# Fitting a helical minibinder to an HxlR family regulator

A phenylalanine sits on a loop of the target, offering a broad aromatic face in a neighbourhood full of charged side chains. The target is an HxlR family transcriptional regulator from Pseudomonadota, and the binder is a 72-residue miniprotein that meets this ring with two helices.

Target sequence: MRWNELEKECCSIARITSIIGDRWTLLIVRECFLGVTRFDAFEERLGISKRILTERLQKLVENFILVKVPYQQHPLRLEYQLTSKGRELYPILRTMQHWGDKHLSGKAGRPSVVVHSCGRPSDPLVLCSECGEPLDGQHSHAFKGPGGQKNRHLPPLPAGISLKGTVADVKRGRRSAVDS

Starting binder: MAELMSQYADYEEILEIANKTLAFLQQNSGPGDEEGQAFIAELKELIAIAEEKRQEVKEAMEMAMAMEMANQ

Predicted complex (target, then binder):
Amino acid sequence: MRWNELEKECCSIARITSIIGDRWTLLIVRECFLGVTRFDAFEERLGISKRILTERLQKLVENFILVKVPYQQHPLRLEYQLTSKGRELYPILRTMQHWGDKHLSGKAGRPSVVVHSCGRPSDPLVLCSECGEPLDGQHSHAFKGPGGQKNRHLPPLPAGISLKGTVADVKRGRRSAVDS
Amino acid sequence: MAELMSQYADYEEILEIANKTLAFLQQNSGPGDEEGQAFIAELKELIAIAEEKRQEVKEAMEMAMAMEMANQ
């Protein structure tokens, strides 16, 4: 299966992997959260080639994770800014960082510390939206969703289980915790 | 339905930003500004794609609403 065919799979993980699953794209998004907006700054900070950077930034724009906006008129100069869709990647990035801090840190400890606006060093918690318990693969079971009825690898959702009040509650009133 | 509403809102944001930028560029970039004109063309293509995707989401939302009403 080719990489570009992952987007066509009835699998949300495969779909997001087709966008951010290379070695550079998540690092570019991390730089965006650190306030980087300019092409030359991405290039300098990452040591990425101009050709690869151009391709990855274009992919992020085409997937509406970034937008190109003018920041200077004379001469015209453009920068890359995160959309609301793009800002929703922050908790994902923080969860990856937390895992890396725990399992991949050297003797000197974690490479960086993130301080939340509450004033405290913070780490992400990933909890069940319904009961508040930590998510655990041994205590979670997958079923077909409405968009996955052609997927023959999952059983049908049992009739007594409602999708009401899940993804909508997370997105409805929340803004990204990431500010400039 | 919540997923579709979220996607719709994302395309609305993108289109608002892109259309404001396009209007600015059309007022401030003339035919001799090759870089500005190239960006205008790129932006128009992005707007067209975003509009198409927004319409697809809108139609999916309408279908989902019709299915819910049929089940009441």

In the starting model, binder residues Tyr11 and Ile14 on helix 1 and Leu46 and Ala50 on helix 2 gather around that ring, the target's Phe64. The interface continues along a target strand running from Val67 to Pro70, with polar contacts at its edges.

All structures here are computed, as is every verdict on whether a change helps or hurts binding; none is measured. Each variant is made from the working design, the best one so far, and compared with it.

## A50L

Does A50L raise, lower or preserve binding to the target?

Result: It lowers predicted binding sharply.

The binder's Ala50, on helix 2, rests its methyl group against the target's Phe64. With leucine there, the binder can no longer be placed reliably on the target. Leucine usually suits an aromatic neighbour, so the likely problem is a lack of room. Ala50 stays.

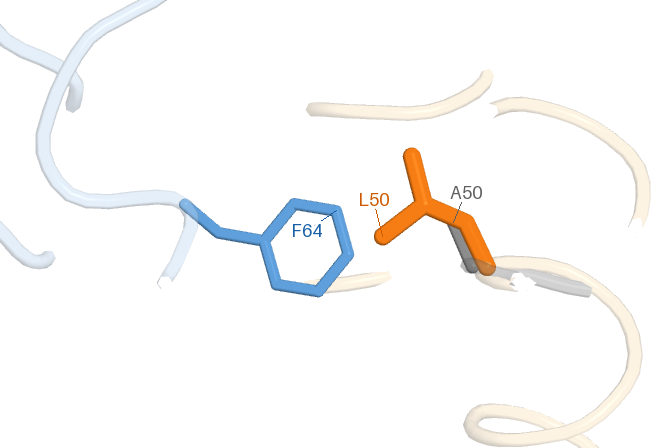
A50L beside the target's Phe64, with the variant laid onto the earlier pose and the old side chain in gray, the new one in orange and the target residue in blue. Here and below, any dashes link polar atoms that lie close in one sampled model; only those that persist from model to model count as bonds in the text.

## N28Y

Weaker or stronger: the binder with N28Y?

Result: Weaker, according to the prediction.

Asn28, on binder helix 1, lies against the target's Gln73 and hydrogen bonds to it. The tyrosine variant yields no trustworthy model of the complex. A bulky ring may fit beside this target loop less easily than a compact amide, and the substitution is dropped.

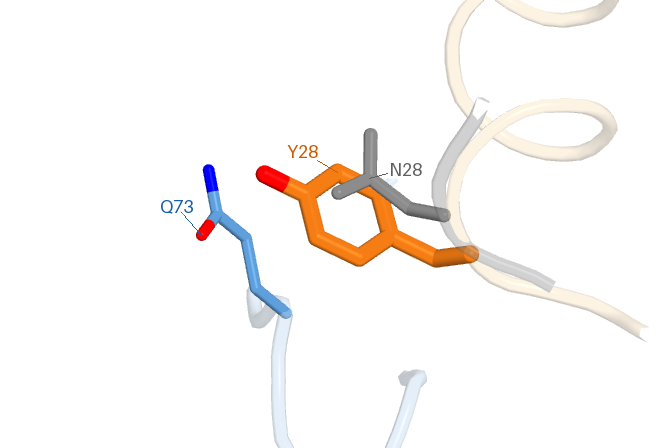
N28Y next to the target's Gln73.

## E3D

Does the E3D variant lose affinity for the target?

Result: No, it gains predicted affinity.

Position 3 lies near the start of binder helix 1, where neither glutamate nor the shorter aspartate keeps any lasting contact with the target. Elsewhere, the binder's Glu42 gains a hydrogen bond to target Gln58, while its Leu46 loses touch with target Val61. These distant changes do not clearly explain the gain. E3D joins the working design.

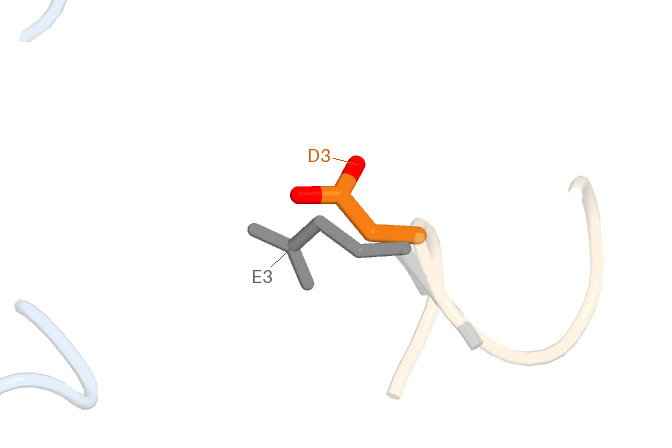
E3D, with the old binder laid onto the new pose and no target residue near enough to draw.

## F24Y/A50K

In what direction, if any, would F24Y/A50K move binding?

Result: Predicted binding moves steeply downward.

The binder's Phe24, on helix 1, nestles among the target's Pro70, Gln73 and Leu76, and tyrosine adds a polar hydroxyl to that ring. Lysine at binder position 50 puts a long, charged chain where a methyl met target Phe64. No dependable binding arrangement emerges. The A50L result makes the lysine a natural suspect, but the two effects cannot be separated. Neither substitution is kept.

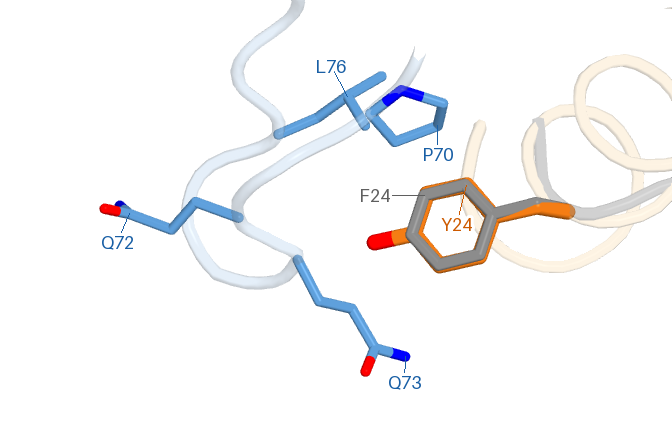
F24Y among the target's Pro70, Gln72, Gln73 and Leu76, with the variant laid onto the earlier pose.

## S6H/I14D

Would S6H/I14D strengthen how the binder grips the target?

Result: No, the modelled grip becomes far weaker.

Both positions are on binder helix 1. Ser6 only grazes the target's Glu88, whereas Ile14 presses against its Phe64 and Thr83. The variant has no convincing docked structure. Burying an aspartate's charge beside a nonpolar ring is plausibly the larger cost, although the histidine may contribute. The working design is unchanged.

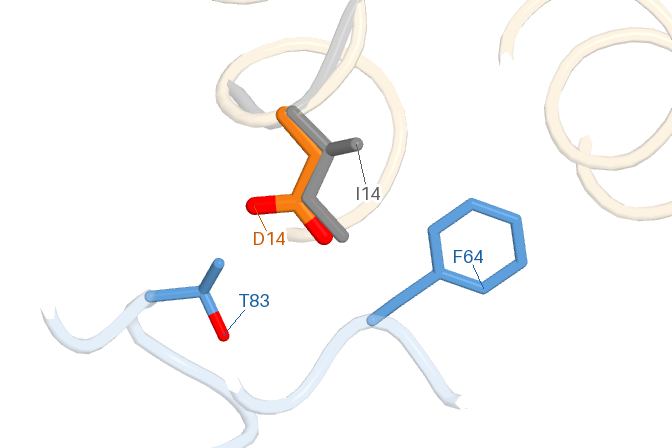
I14D near the target's Phe64 and Thr83, with the variant laid onto the earlier pose.

## E13W/N28H

Does E13W/N28H strengthen binding to the target?

Result: No, computed binding gets much weaker.

The binder's Glu13, on helix 1, hydrogen bonds to both the backbone and the side chain of target Ser84 and forms a salt bridge with target Arg87. Tryptophan has no carboxylate to do that work. Histidine, meanwhile, replaces the binder amide that bonded to target Gln73. The variant's position on the target is uncertain, and either change could be responsible. Both are set aside.

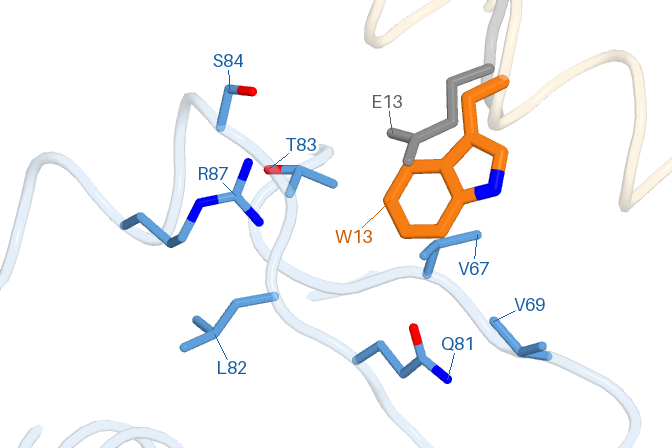
E13W with the target's Val67, Val69, Gln81, Leu82, Thr83, Ser84 and Arg87.

## I14Y

Does I14Y raise, lower or preserve binding?

Result: It roughly preserves predicted binding.

Tyrosine at binder position 14 keeps isoleucine's contact with target Phe64 and trades target Thr83 for Val67. The position apparently accepts a larger side chain that still offers nonpolar surface, which aspartate largely lacks. With no clear gain, Ile14 stays.

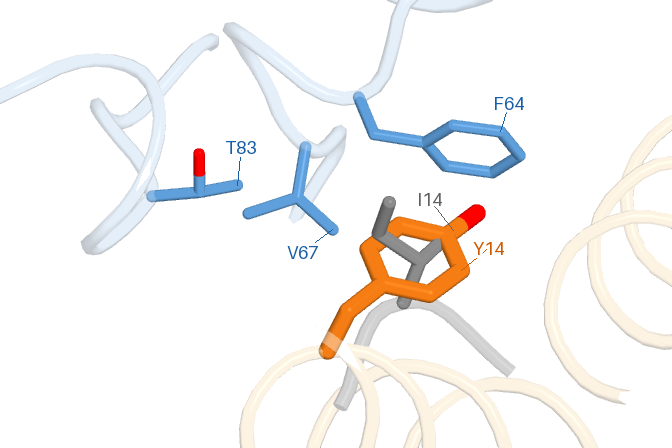
I14Y beside the target's Phe64, Val67 and Thr83.

## E13S

Weaker or stronger: the binder with E13S?

Result: It is predicted to bind more weakly.

Serine at binder position 13 just brushes the target's Ser84. Glutamate's hydrogen bonds to that residue are gone, as is its salt bridge to target Arg87. Because this substitution comes alone, it suggests that being polar is not enough here: the side chain probably needs reach and negative charge too. Glu13 is retained.

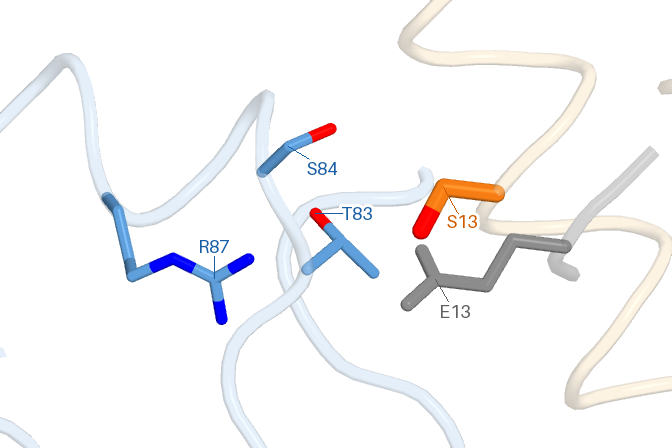
E13S facing the target's Thr83, Ser84 and Arg87.

## A50L with Asp3 in place

Does the A50L variant lose affinity when the binder already carries E3D?

Result: Yes, a great deal of predicted affinity is lost.

The binder's Ala50 still sits against target Phe64 in the working design, and leucine again leaves the complex without a reliable model. The same outcome in both backgrounds supports the idea of a tight local fit. Alanine remains.

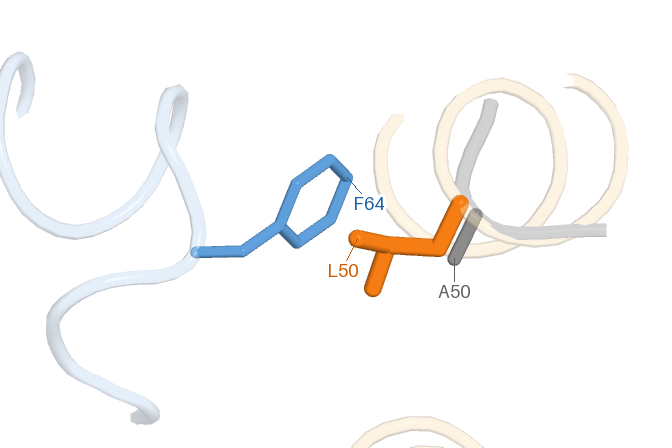
A50L at the target's Phe64, with the variant laid onto the earlier pose.

## L25R/A50Q

In what direction, if any, would L25R/A50Q move binding?

Result: Downward, by a wide computed margin.

Leu25, on binder helix 1, leans on the target's Leu76, much as the binder's Ala50 does on Phe64. This variant replaces both nonpolar side chains with longer, polar ones, and it cannot be docked with any certainty. Crowding at position 50 would fit the earlier results, but arginine's share is unknown. Neither is carried forward.

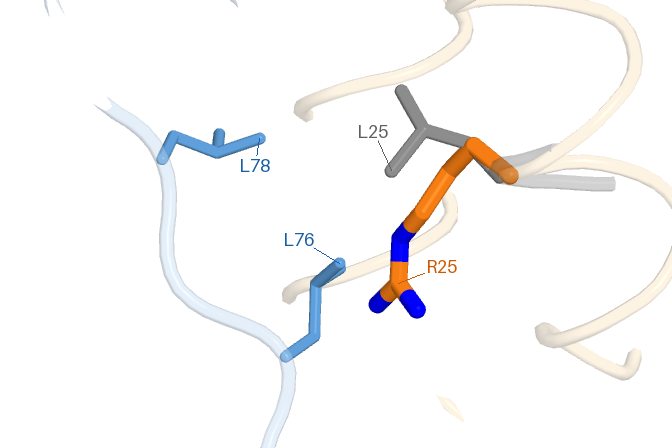
L25R near the target's Leu76 and Leu78, with the variant laid onto the earlier pose.

## F24I/E45R

Would F24I/E45R strengthen the binder's grip?

Result: Yes, it strengthens predicted binding.

Glu45, on binder helix 2, had no stable partner on the target. Arginine reverses its charge and forms a salt bridge with target Glu62. On helix 1, the smaller Ile24 keeps phenylalanine's contacts with target Pro70 and Gln73 but no longer reaches Leu76.

Other contacts adjust too. The binder's Thr21 gains a hydrogen bond to the backbone of target Lys68, and its Asn28 lets go of target Gln73. The binder's Glu42 loses its bond to target Gln58 and now sits near the similarly charged Glu62.

The new salt bridge is an appealing explanation, but neither substitution is tested alone. Both join E3D in the working design.

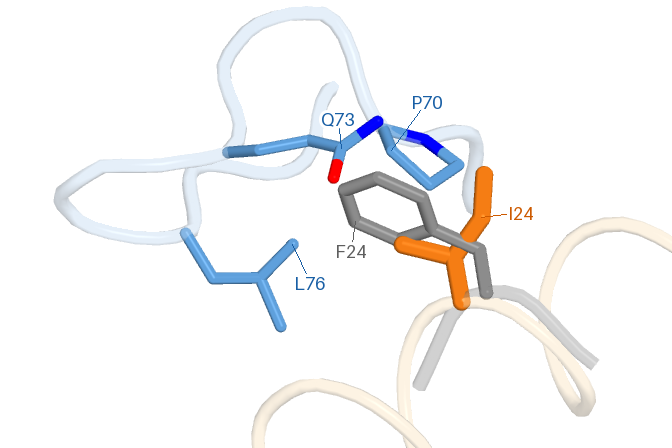
F24I with the target's Pro70, Gln73 and Leu76.

## E13S/L25F

Does E13S/L25F strengthen binding to the target?

Result: No, binding is expected to get far weaker.

The binder's Ser13 holds on to nothing, where glutamate engaged target Ser84 and Arg87. Its Phe25 keeps leucine's contact with target Leu76 and also reaches Leu78. Elsewhere, binder Thr21 loses its hydrogen bond to the target backbone, and binder Glu42 regains its bond to target Gln58.

E13S already hurt on its own, so it probably accounts for part of this larger drop. The broader contact of Phe25 does not make up for it and could carry a cost itself. The pair is dropped.

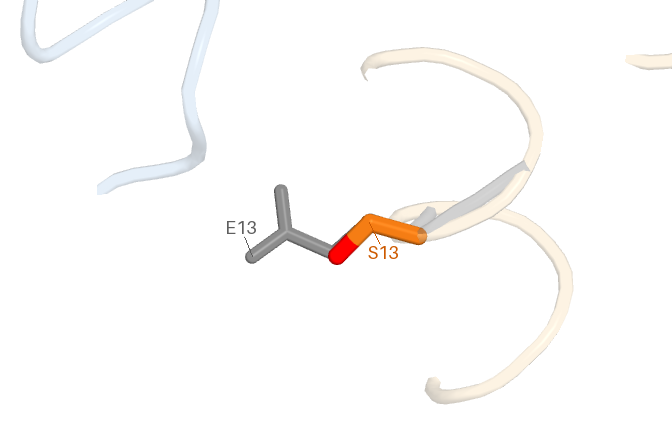
E13S, with the old binder laid onto the new pose and no target residue close enough to show.

## E42D

Does E42D raise, lower or preserve binding?

Result: Modelled binding is about preserved.

Aspartate at position 42 of binder helix 2 picks up a hydrogen bond to target Gln58. Like the glutamate before it, though, it holds a negative charge close to target Glu62. Shortening the side chain seems to leave that repulsion in place, and the new bond brings no evident benefit. Glu42 stays.

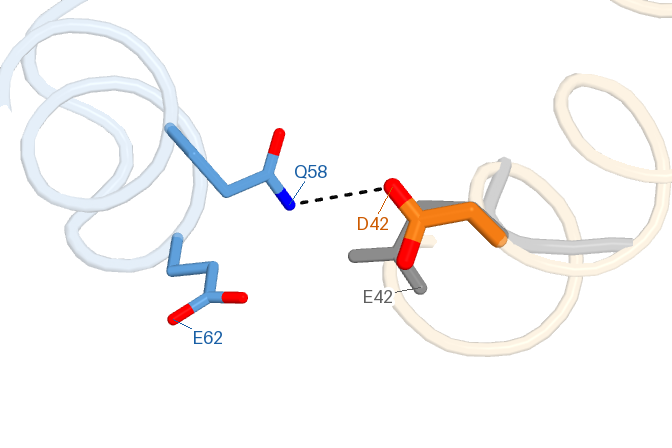
E42D alongside the target's Gln58 and Glu62.

## T21A

Weaker or stronger: the binder with T21A?

Result: Neither, as predicted binding is about the same.

Thr21, on binder helix 1, touches target Pro70 and hydrogen bonds to the backbone of Lys68. Alanine cannot make that side-chain bond, but the binder shifts and the methyl group settles against target Val69 and Pro70. Either the bond is worth little or the new fit compensates. The working design keeps Thr21.

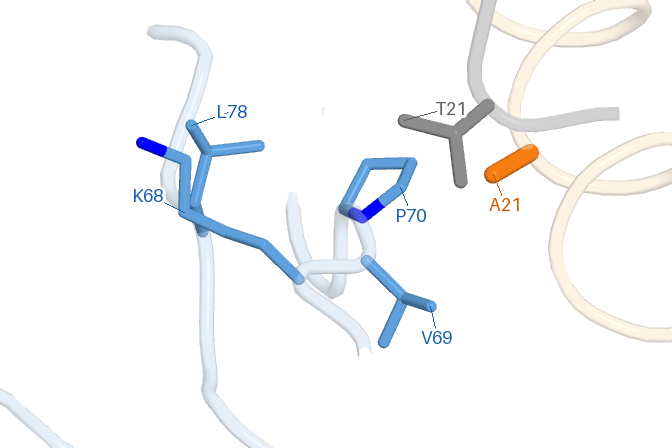
T21A near the target's Lys68, Val69, Pro70 and Leu78.

## F39E

Does the F39E variant lose affinity for the target?

Result: No, it shows a large gain in predicted affinity.

Phe39, on binder helix 2, lies across the target's Lys68 and Leu78. Glutamate keeps both contacts and adds a salt bridge to Lys68. Lysine has a nonpolar stem and a positive tip, and glutamate can complement both with its methylene groups and carboxylate, which probably explains the gain. F39E is kept.

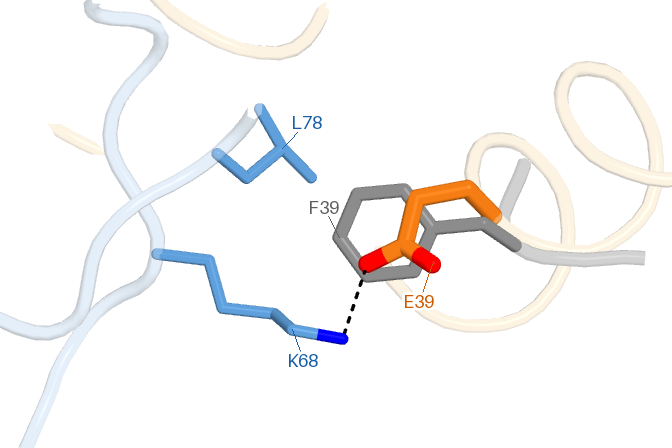
F39E against the target's Lys68 and Leu78.

## The final design

The best design overall carries E3D/F24I/F39E/E45R. It is predicted to bind far better than the start, and its interface is modelled with confidence.

Final binder: MADLMSQYADYEEILEIANKTLAILQQNSGPGDEEGQAEIAELKRLIAIAEEKRQEVKEAMEMAMAMEMANQ

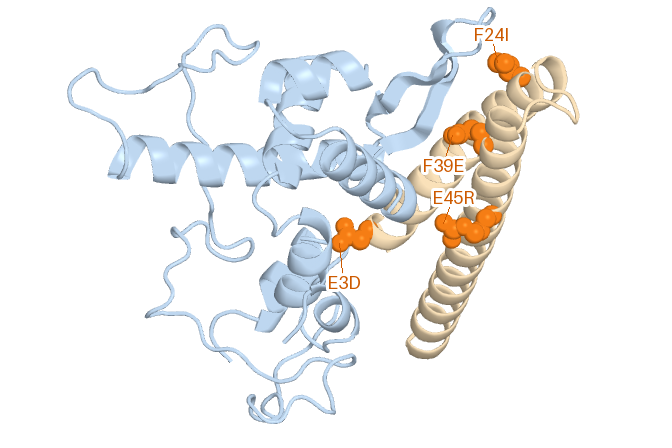
The whole final complex, with the target in pale blue, the binder in pale orange and the side chains that differ from the start as orange spheres.

## What this target wants from a binder

The predictions favor a snug, mostly nonpolar cradle for the target's Phe64, built from binder Tyr11, Ile14, Leu46, Ile49, Ala50 and Lys53. Position 14 accepts isoleucine or tyrosine, while position 50 appears to need a small side chain. Along the target strand, binder Ile17 covers Val67, and Thr21 and Ile24 meet Pro70, with alanine serving about as well at 21.

Around this core, the models favor complementary charges: binder Glu13 for target Ser84 and Arg87, and binder Glu39 for target Lys68. Binder Arg45 likewise pairs with target Glu62, though its benefit is seen only together with Ile24. The binder's Asp3 is favored for reasons the contacts leave open.

The predictions argue against adding bulk at binder position 50, removing the carboxylate at 13 and placing tyrosine at 28. On the weaker evidence of a paired substitution, they also argue against an aspartate at 14, next to the target's Phe64.